# Fitting a minibinder to a plasmid stabilization protein

How do you cover hydrophobic side chains when charged and polar ones sit right beside them? That is the problem posed by this site on a plasmid stabilization system protein from Cyanobacteriota. Its helices mix isoleucine, leucine and phenylalanine with glutamate and asparagine, next to a short β-strand.

The target sequence: MSNICRFTVTASRDIEAIIDYIADNSSFNAAESLLSKINNKCERLAKFPGMGRRRDELAPNLRSFPVNDYLIFYRSIEEGVEILRVVSGYQDLEGLFLGQDED

The starting binder, 84 residues long: MRLLKKKAKRIKRELRKIAGDGPVFIQLGPPPSPTEEEEKKNEELLKLYTVWIMFLGRLFKFPGSDYLSMSDEEAVETAKRRAQ

Computed backbone of the complex, before any changes:
């Protein structure tokens, strides 16, 4: 209905760290380009929440979508999507998500 | 670049008062390589930038021209409206 893309506090911190890293180690142009790509993907995910890969093996109702070398992890919400994490594809994904499960 | 950074610091401070401990960041887009003429018209250089704001879980951008035409108060109000 509203097609809103909201970032959790953790996702916002993920993005800030990535952008700072790229700005320091590549260029401001590369950092801005990634931000623009993330924004465009978020708008599209909010309209089409099912387009990302299901990641139920990591957490209930979790999906992922790639941007460059990163993965956007999100879930559907009533207003659109909520972005939970933005992390490198080299991350230990099970450590990021399964460590929060009580089992 | 200095004027954009100073404005960004003031706006970031005001947005943090609203957001509390939540993250707020402002990212400036690519800096141009100024010519001597462009340095004399510092405002023109600033229009080439894109300003990105993460606030209250929303990510949005301003063209440099819009950002410069806003007072600090107008920019904060726009950020509040966008975050709704």
């Amino acid at each position: 209905m509203s097609n809103i893309c909201r970032f959790t506090v953790t996702a916002s911190r993920d993005i800030e760290a990535i952008i700072d890293y790229i700005a320091d180690n590549s260029s401001f142009n590369a950092a801005e380009s990634l931000l623009s790509k993330i924004n465009n993907k978020c708008e599209r995910l909010a309209k089409f929440p099912g387009m990302g890969r299901r990641r139920d093996e990591l957490a209930p109702n979790l999906r992922s979508f790639p941007v460059n070398d990163y993965l956007i992890f999100y879930r559907s919400i009533e207003e659109g999507v909520e972005i939970l994490r933005v992390v490198s594809g080299y991350q230990d994904l099970e450590g990021l998500f399964l460590g929060q499960d009580e089992d | 670049m200095r004027l954009l950074k100073k404005k960004a610091k003031r706006i970031k401070r005001e947005l943090r008062k609203i957001a509390g401990d939540g993250p707020v960041f402002i990212q400036l887009g690519p800096p141009p390589s100024p010519t001597e003429e462009e340095e004399k018209k510092n405002e023109e250089l600033l229009k080439l930038y894109t300003v990105w704001i993460m606030f209250l879980g929303r990510l949005f951008k301003f063209p440099g021209s819009d950002y410069l035409s806003m007072s600090d108060e107008e920019a904060v109000e726009t950020a509040k409206r966008r975050a709704q």

All structures and binding changes here come from computer prediction rather than laboratory measurement. Each mutant is built on the running best, initially the starting binder, and compared with it. Residues belong to the binder unless marked as the target's.

## The middle of the site

The first mutant combines Phe25→Ile and Met54→Val. Phe25, on strand 1, lies against target Ile15, Glu16 and Leu35, while Met54, on strand 2, meets target Phe7 and Ser12. Predicted affinity falls sharply, and no reliable complex emerges. These shorter, β-branched side chains may not reach the target, though either could be responsible.

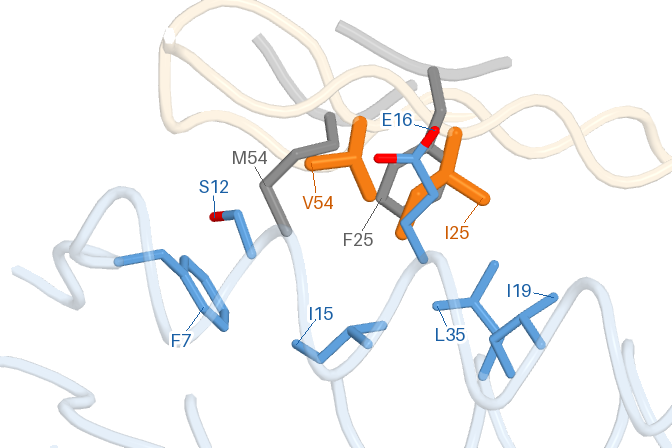
Phe25→Ile and Met54→Val near target Phe7, Ile15 and Leu35, with old side chains gray, new ones orange and target residues blue. Dashes in these pictures mark polar contacts in a single prediction; the discussion ignores those that don't recur across predictions.

Next come Leu48→Lys, Met54→Gln and Phe60→Met. Of the original residues, only Met54 steadily touches the target. The trio is predicted to weaken binding greatly, leaving the binder's placement uncertain. A polar amide may suit target Phe7 poorly, and the other substitutions could disturb the fold.

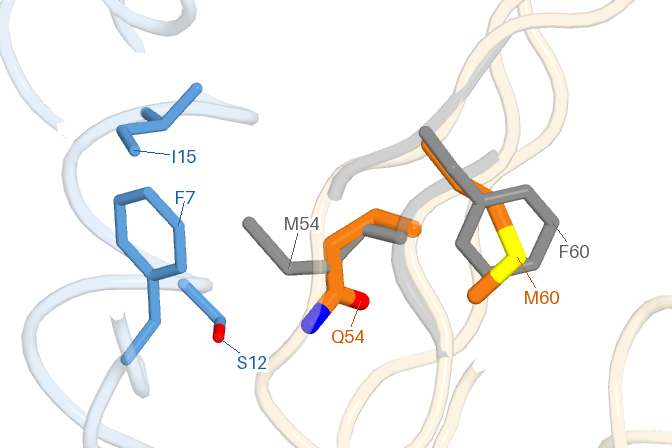
Met54→Gln and Phe60→Met, overlaid on the earlier pose near target Phe7, Ser12 and Ile15.

Met54→Gln appears again with Gln84→Tyr, at a terminal residue that grazes target Arg6. Predicted affinity decreases, again without a dependable complex. Every mutant that replaces Met54 loses ground, suggesting that its long, nonpolar side chain matters, although it never changes alone.

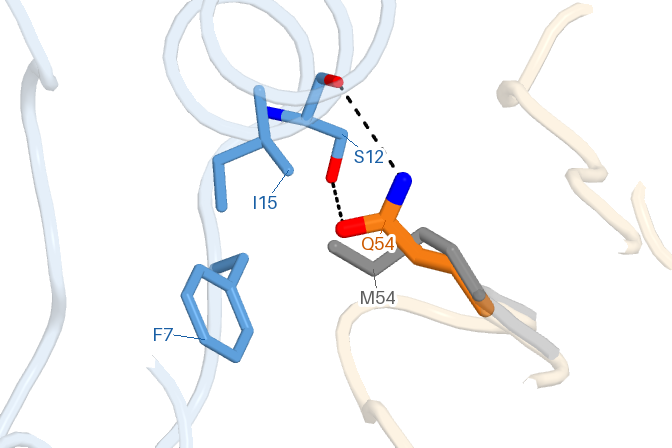
Met54→Gln beside target Phe7, Ser12 and Ile15.

Another mutant carries Trp52→Leu, Gly57→Ile and Ala83→Asp. Trp52 hydrogen-bonds to target Glu32 and covers target Leu35, Ser36 and Asn39. Gly57 shares a backbone hydrogen bond with target Phe7, and Ala83 brushes target Arg6. Predicted affinity falls steeply, and the new contacts cannot be read. Leucine lacks the indole's breadth and hydrogen-bond donor, while isoleucine may strain the glycine's loop.

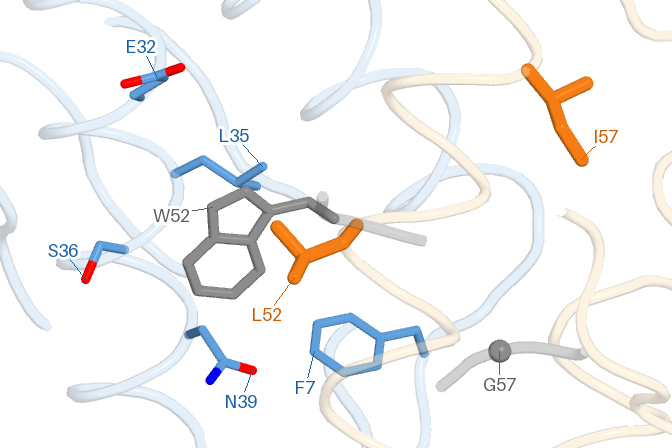
Trp52→Leu and Gly57→Ile with target Phe7, Glu32, Leu35 and Asn39.

Phe25→Pro and Leu59→Val alter two neighbours of target Leu35. From strand 3, Leu59 also reaches target Phe7 and Asn39. The result is a large decrease in predicted affinity, with no settled binding geometry. Proline, lacking a backbone NH, may disrupt strand 1, and valine could leave a gap.

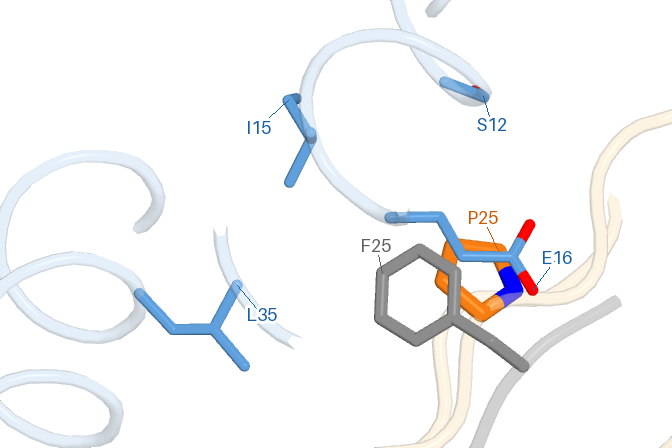
Phe25→Pro near target Ile15, Glu16 and Leu35.

## The edges of the site

Leu28→Phe changes a strand 1 residue with no steady target contact, and its partner Pro30→Arg changes a loop residue resting on target Asn29 and Glu32. The pair is predicted to strengthen binding and becomes the running best. The binder's Phe28 only skims the target's Phe28 and Glu32, and Arg30 lightly touches target Phe28 and Asn29. Such faint contacts do not explain the gain.

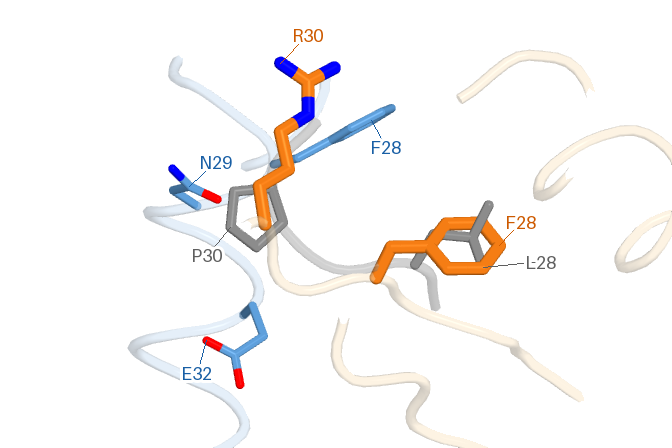
Leu28→Phe and Pro30→Arg beside target Phe28, Asn29 and Glu32.

Along the target's strand, Gly57→Gln and Arg58→Phe replace the backbone partner of target Phe7 and an arginine now just brushing target Ile4 and Cys5. Predicted affinity decreases greatly, and the binder cannot be placed reliably. As with Ile57, the loop may need a conformation that glycine adopts most easily, though Phe58 could contribute.

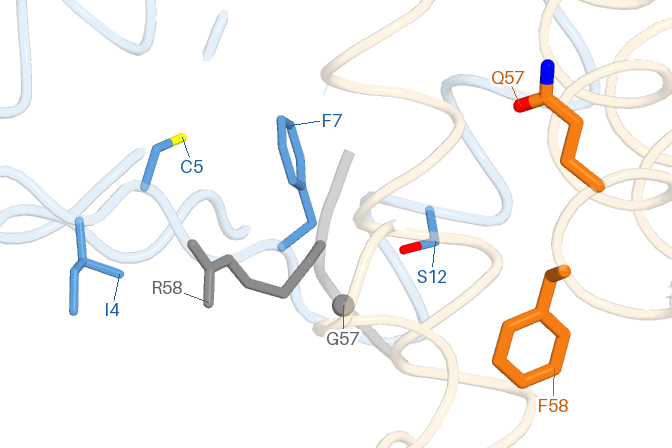
Gly57→Gln and Arg58→Phe, overlaid on the earlier pose near target Ile4, Cys5 and Phe7.

Met1→Glu, Phe28→Ile and Arg30→Leu all surround target Phe28, which Met1 rests against and the others graze. Together they are predicted to weaken binding severely, yielding no trustworthy complex. A new charge beside the target's ring could be costly, as could losing the binder's aromatic or basic side chain.

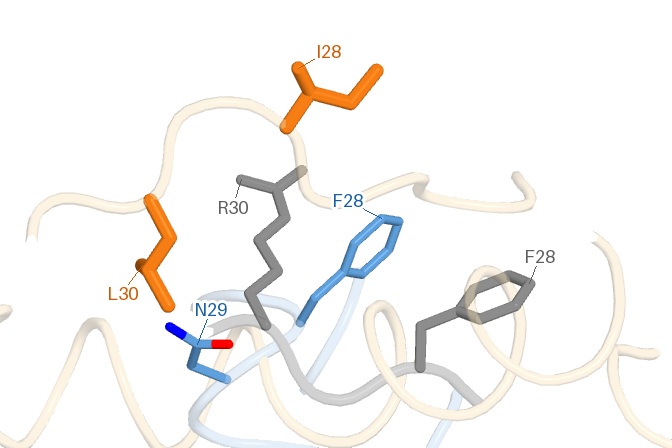
Phe28→Ile and Arg30→Leu, overlaid on the earlier pose near target Phe28 and Asn29.

## Strand 1 and its flanking loops

Gln27→Val arrives with Arg58→Met. Gln27 lies against target Ile19 and Leu35, while Arg58 has only its light hold on the target's strand. Predicted affinity rises, and both substitutions enter the running best. Val27 meets target Glu32 and Leu35, and Met58 leans on target Arg6. Valine plausibly suits both a β-strand and a leucine neighbour, while methionine removes a positive charge near the target's arginine.

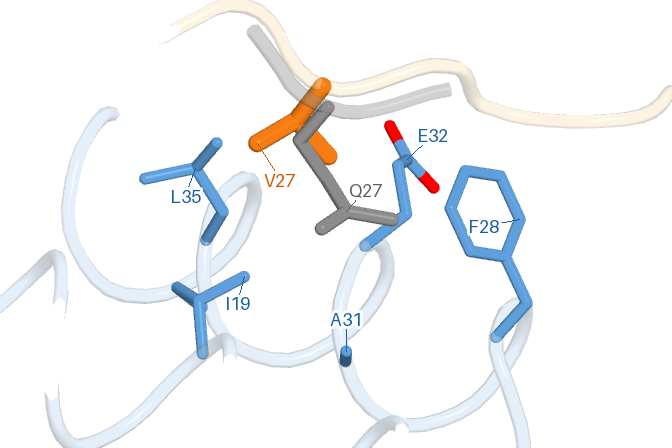
Gln27→Val among target Ile19, Glu32 and Leu35.

The next mutant pairs Gly22→Gln, at a loop position without steady target contact, with Val27→Gln, beside target Glu32 and Leu35. Predicted affinity falls. Gln27 returns to target Ile19 and Leu35, Gln22 reaches target Val9, and Lys5 picks up target Phe28. A loss despite these added contacts suggests that valine fits position 27 better.

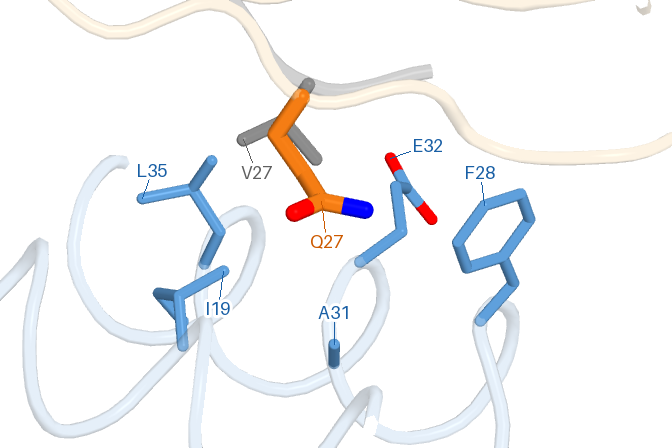
Val27→Gln among target Ile19, Glu32 and Leu35.

Phe25→Gln and Phe28→His replace one ring lying on target Ile15 and Glu16 and another skimming target Phe28 and Glu32. There is a steep fall in predicted affinity, and the complex is unresolved. Both replacements are more polar, so burying them probably costs more.

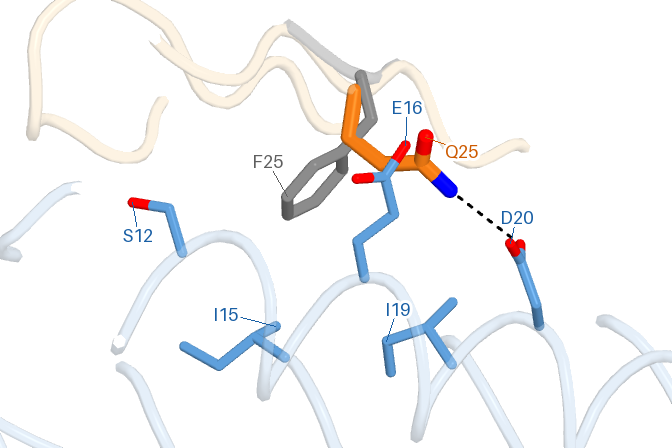
Phe25→Gln near target Ile15, Glu16 and Ile19.

Phe25→Met revisits the contact with target Ile15 and Glu16, alongside Arg30→Lys at a residue grazing target Asn29. Predicted affinity is essentially unchanged, so the running best stands. Met25 touches target Glu16, Ile19 and Leu35, Met54 takes up target Ile15, and Lys30 keeps the faint contact. A flexible hydrophobe and another long cation appear to be adequate substitutes.

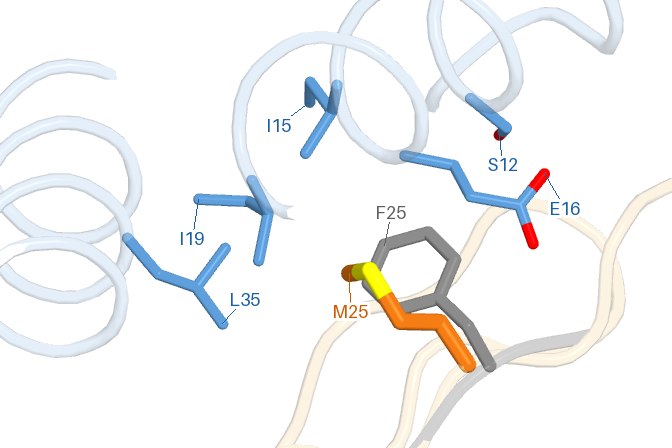
Phe25→Met with target Ile15, Glu16, Ile19 and Leu35.

In the mutant with Phe28→Leu and Phe60→Met, the first ring to go only brushes target Phe28 and Glu32, and the second has no steady target partner. The pair is predicted to weaken binding greatly, with no clear docking arrangement. Direct contacts offer little explanation, but one or both rings may support the binder's shape.

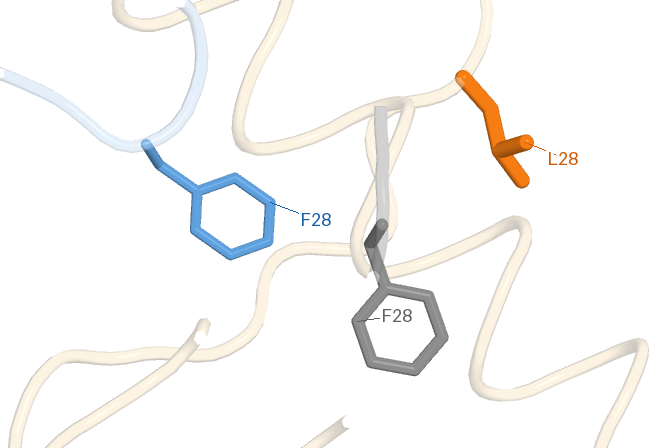
The binder's Phe28→Leu, overlaid on the earlier pose beside target Phe28.

Glu14→Leu alters a helix 1 residue without steady target contact, while Arg30→Pro alters the loop grazing target Asn29. Predicted affinity decreases sharply. Pro30 sits more firmly against that asparagine and Leu14 gains no partner, so contacts do not account for the loss. Proline may restrict the loop, or leucine may unsettle the fold.

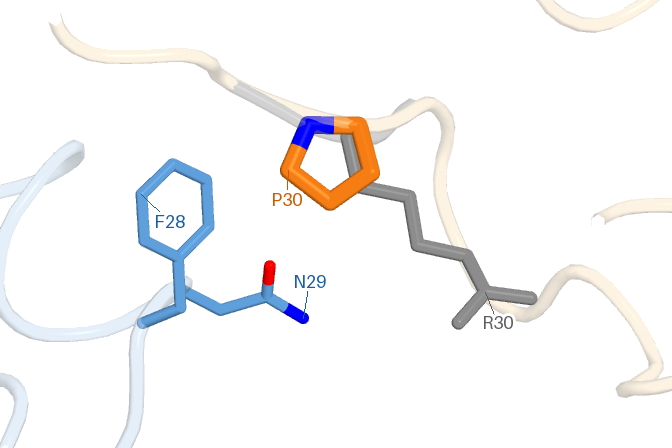
Arg30→Pro beside target Phe28 and Asn29.

## From the target's strand across its helices

Gly22→Gln, Pro34→Ile and Met58→Arg come together. The first two positions lie in loops with no steady target contact, and Met58 rests on target Arg6. Predicted affinity increases, making this the running best. Gln22 touches target Val9, while Ile34 finds no steady partner. Arg58 lies along target Ile4 and Arg6 and hydrogen-bonds to the backbone of target Cys5. These contacts may outweigh repulsion between the arginines, but no single substitution can claim the gain.

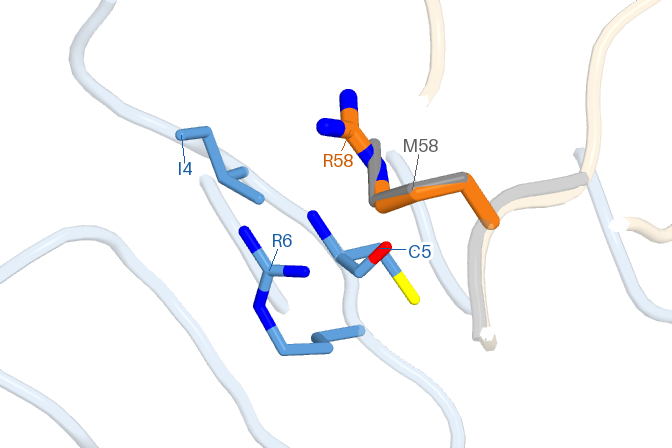
Met58→Arg with target Ile4, Cys5 and Arg6.

Phe25→Thr and Thr50→Asn change the ring over target Ile15 and Glu16 and a strand 2 residue brushing target Glu32. They are predicted to weaken binding. Thr25 scarcely reaches target Glu16, and Asn50 stays marginal. Lys5 gains target Phe28 and Met54 gains target Ile15, but Arg58 loses its hydrogen bond. Threonine is probably too small and polar to replace the ring.

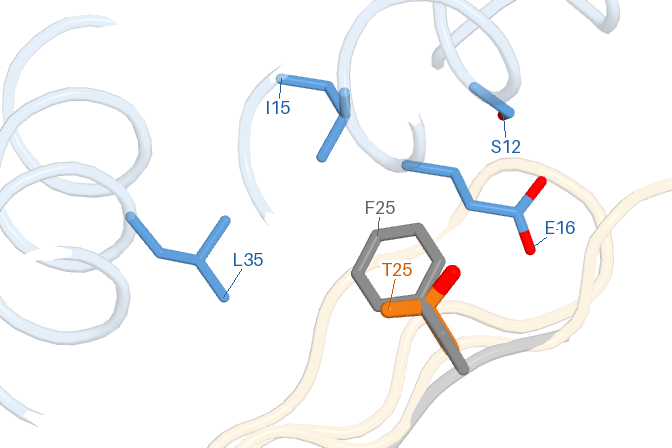
Phe25→Thr near target Ile15, Glu16 and Leu35.

Phe28→His and Arg30→His replace the ring skimming target Phe28 and Glu32 and a residue that now makes a backbone hydrogen bond to target Asn29. Predicted affinity falls a long way. His30 keeps that bond, and His28 lightly touches target Phe28, Asn29 and Glu32. With contacts so similar, the cause is unclear.

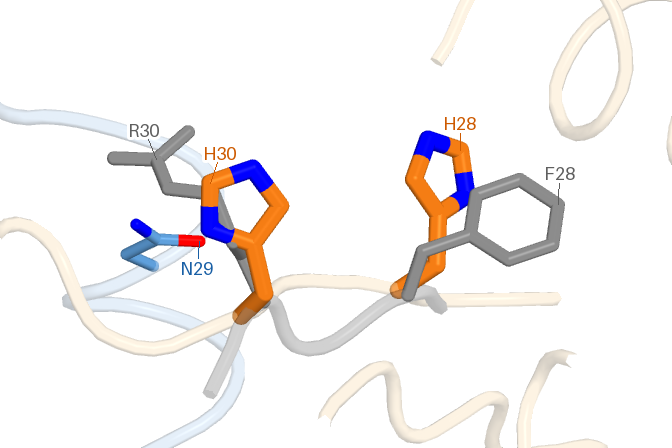
Phe28→His and Arg30→His beside target Asn29.

Gln22→Met changes the neighbour of target Val9, and Trp52→Asn changes the indole spanning target Glu32, Leu35, Ser36 and Asn39. Predicted affinity decreases. Met22 retains its contact, and Asn52 still hydrogen-bonds to target Glu32 and touches target Leu35, but misses target Ser36 and Asn39. Tryptophan's broad surface therefore seems to matter beyond its hydrogen bond.

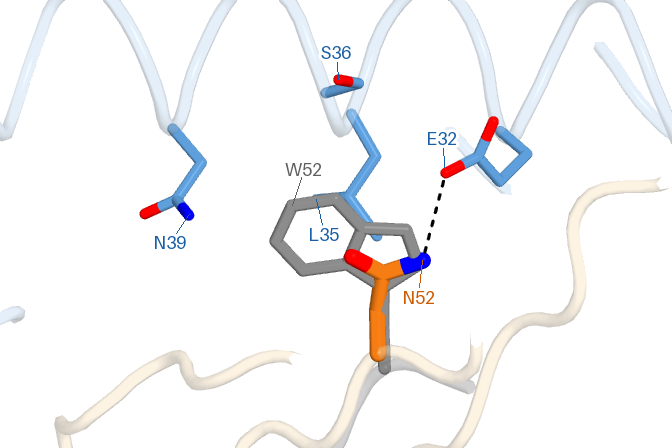
Trp52→Asn with target Glu32, Leu35, Ser36 and Asn39.

## The whole interface

The best design overall is the Gly22→Gln, Pro34→Ile, Met58→Arg mutant. It differs from the start at Gln22, Val27, Phe28, Arg30 and Ile34, and its predicted affinity is far higher, with a confidently modelled interface.

Its sequence: MRLLKKKAKRIKRELRKIAGDQPVFIVFGRPPSITEEEEKKNEELLKLYTVWIMFLGRLFKFPGSDYLSMSDEEAVETAKRRAQ

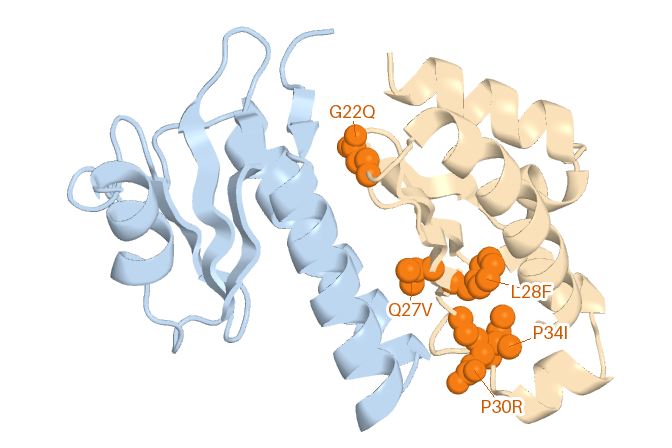
The final complex, with the target pale blue, the binder pale orange and side chains that differ from the start as orange spheres.

The predictions favor a β-sheet that presents substantial hydrophobic side chains to this target. That means phenylalanine or methionine at 25 against the helix bearing target Ile15 and Glu16, valine at 27 beside target Leu35, and Met54 and Leu59 around target Phe7. Tryptophan at 52 supplies both broad coverage and a hydrogen bond to target Glu32.

At the edges, they favor backbone hydrogen bonding: Gly57 with target Phe7, Arg58 with target Cys5, Asp21 with target Arg13, and Arg30 with target Asn29. Position 30 appears to accept lysine too, and position 58 methionine. The binder's Phe28 is worth keeping despite its slight contact.

Because the substitutions come in groups, each individual preference remains an inference. Taken together, the predictions argue against small or polar replacements at 25, 52 and 54, proline in strand 1, and a bulky side chain in place of Gly57.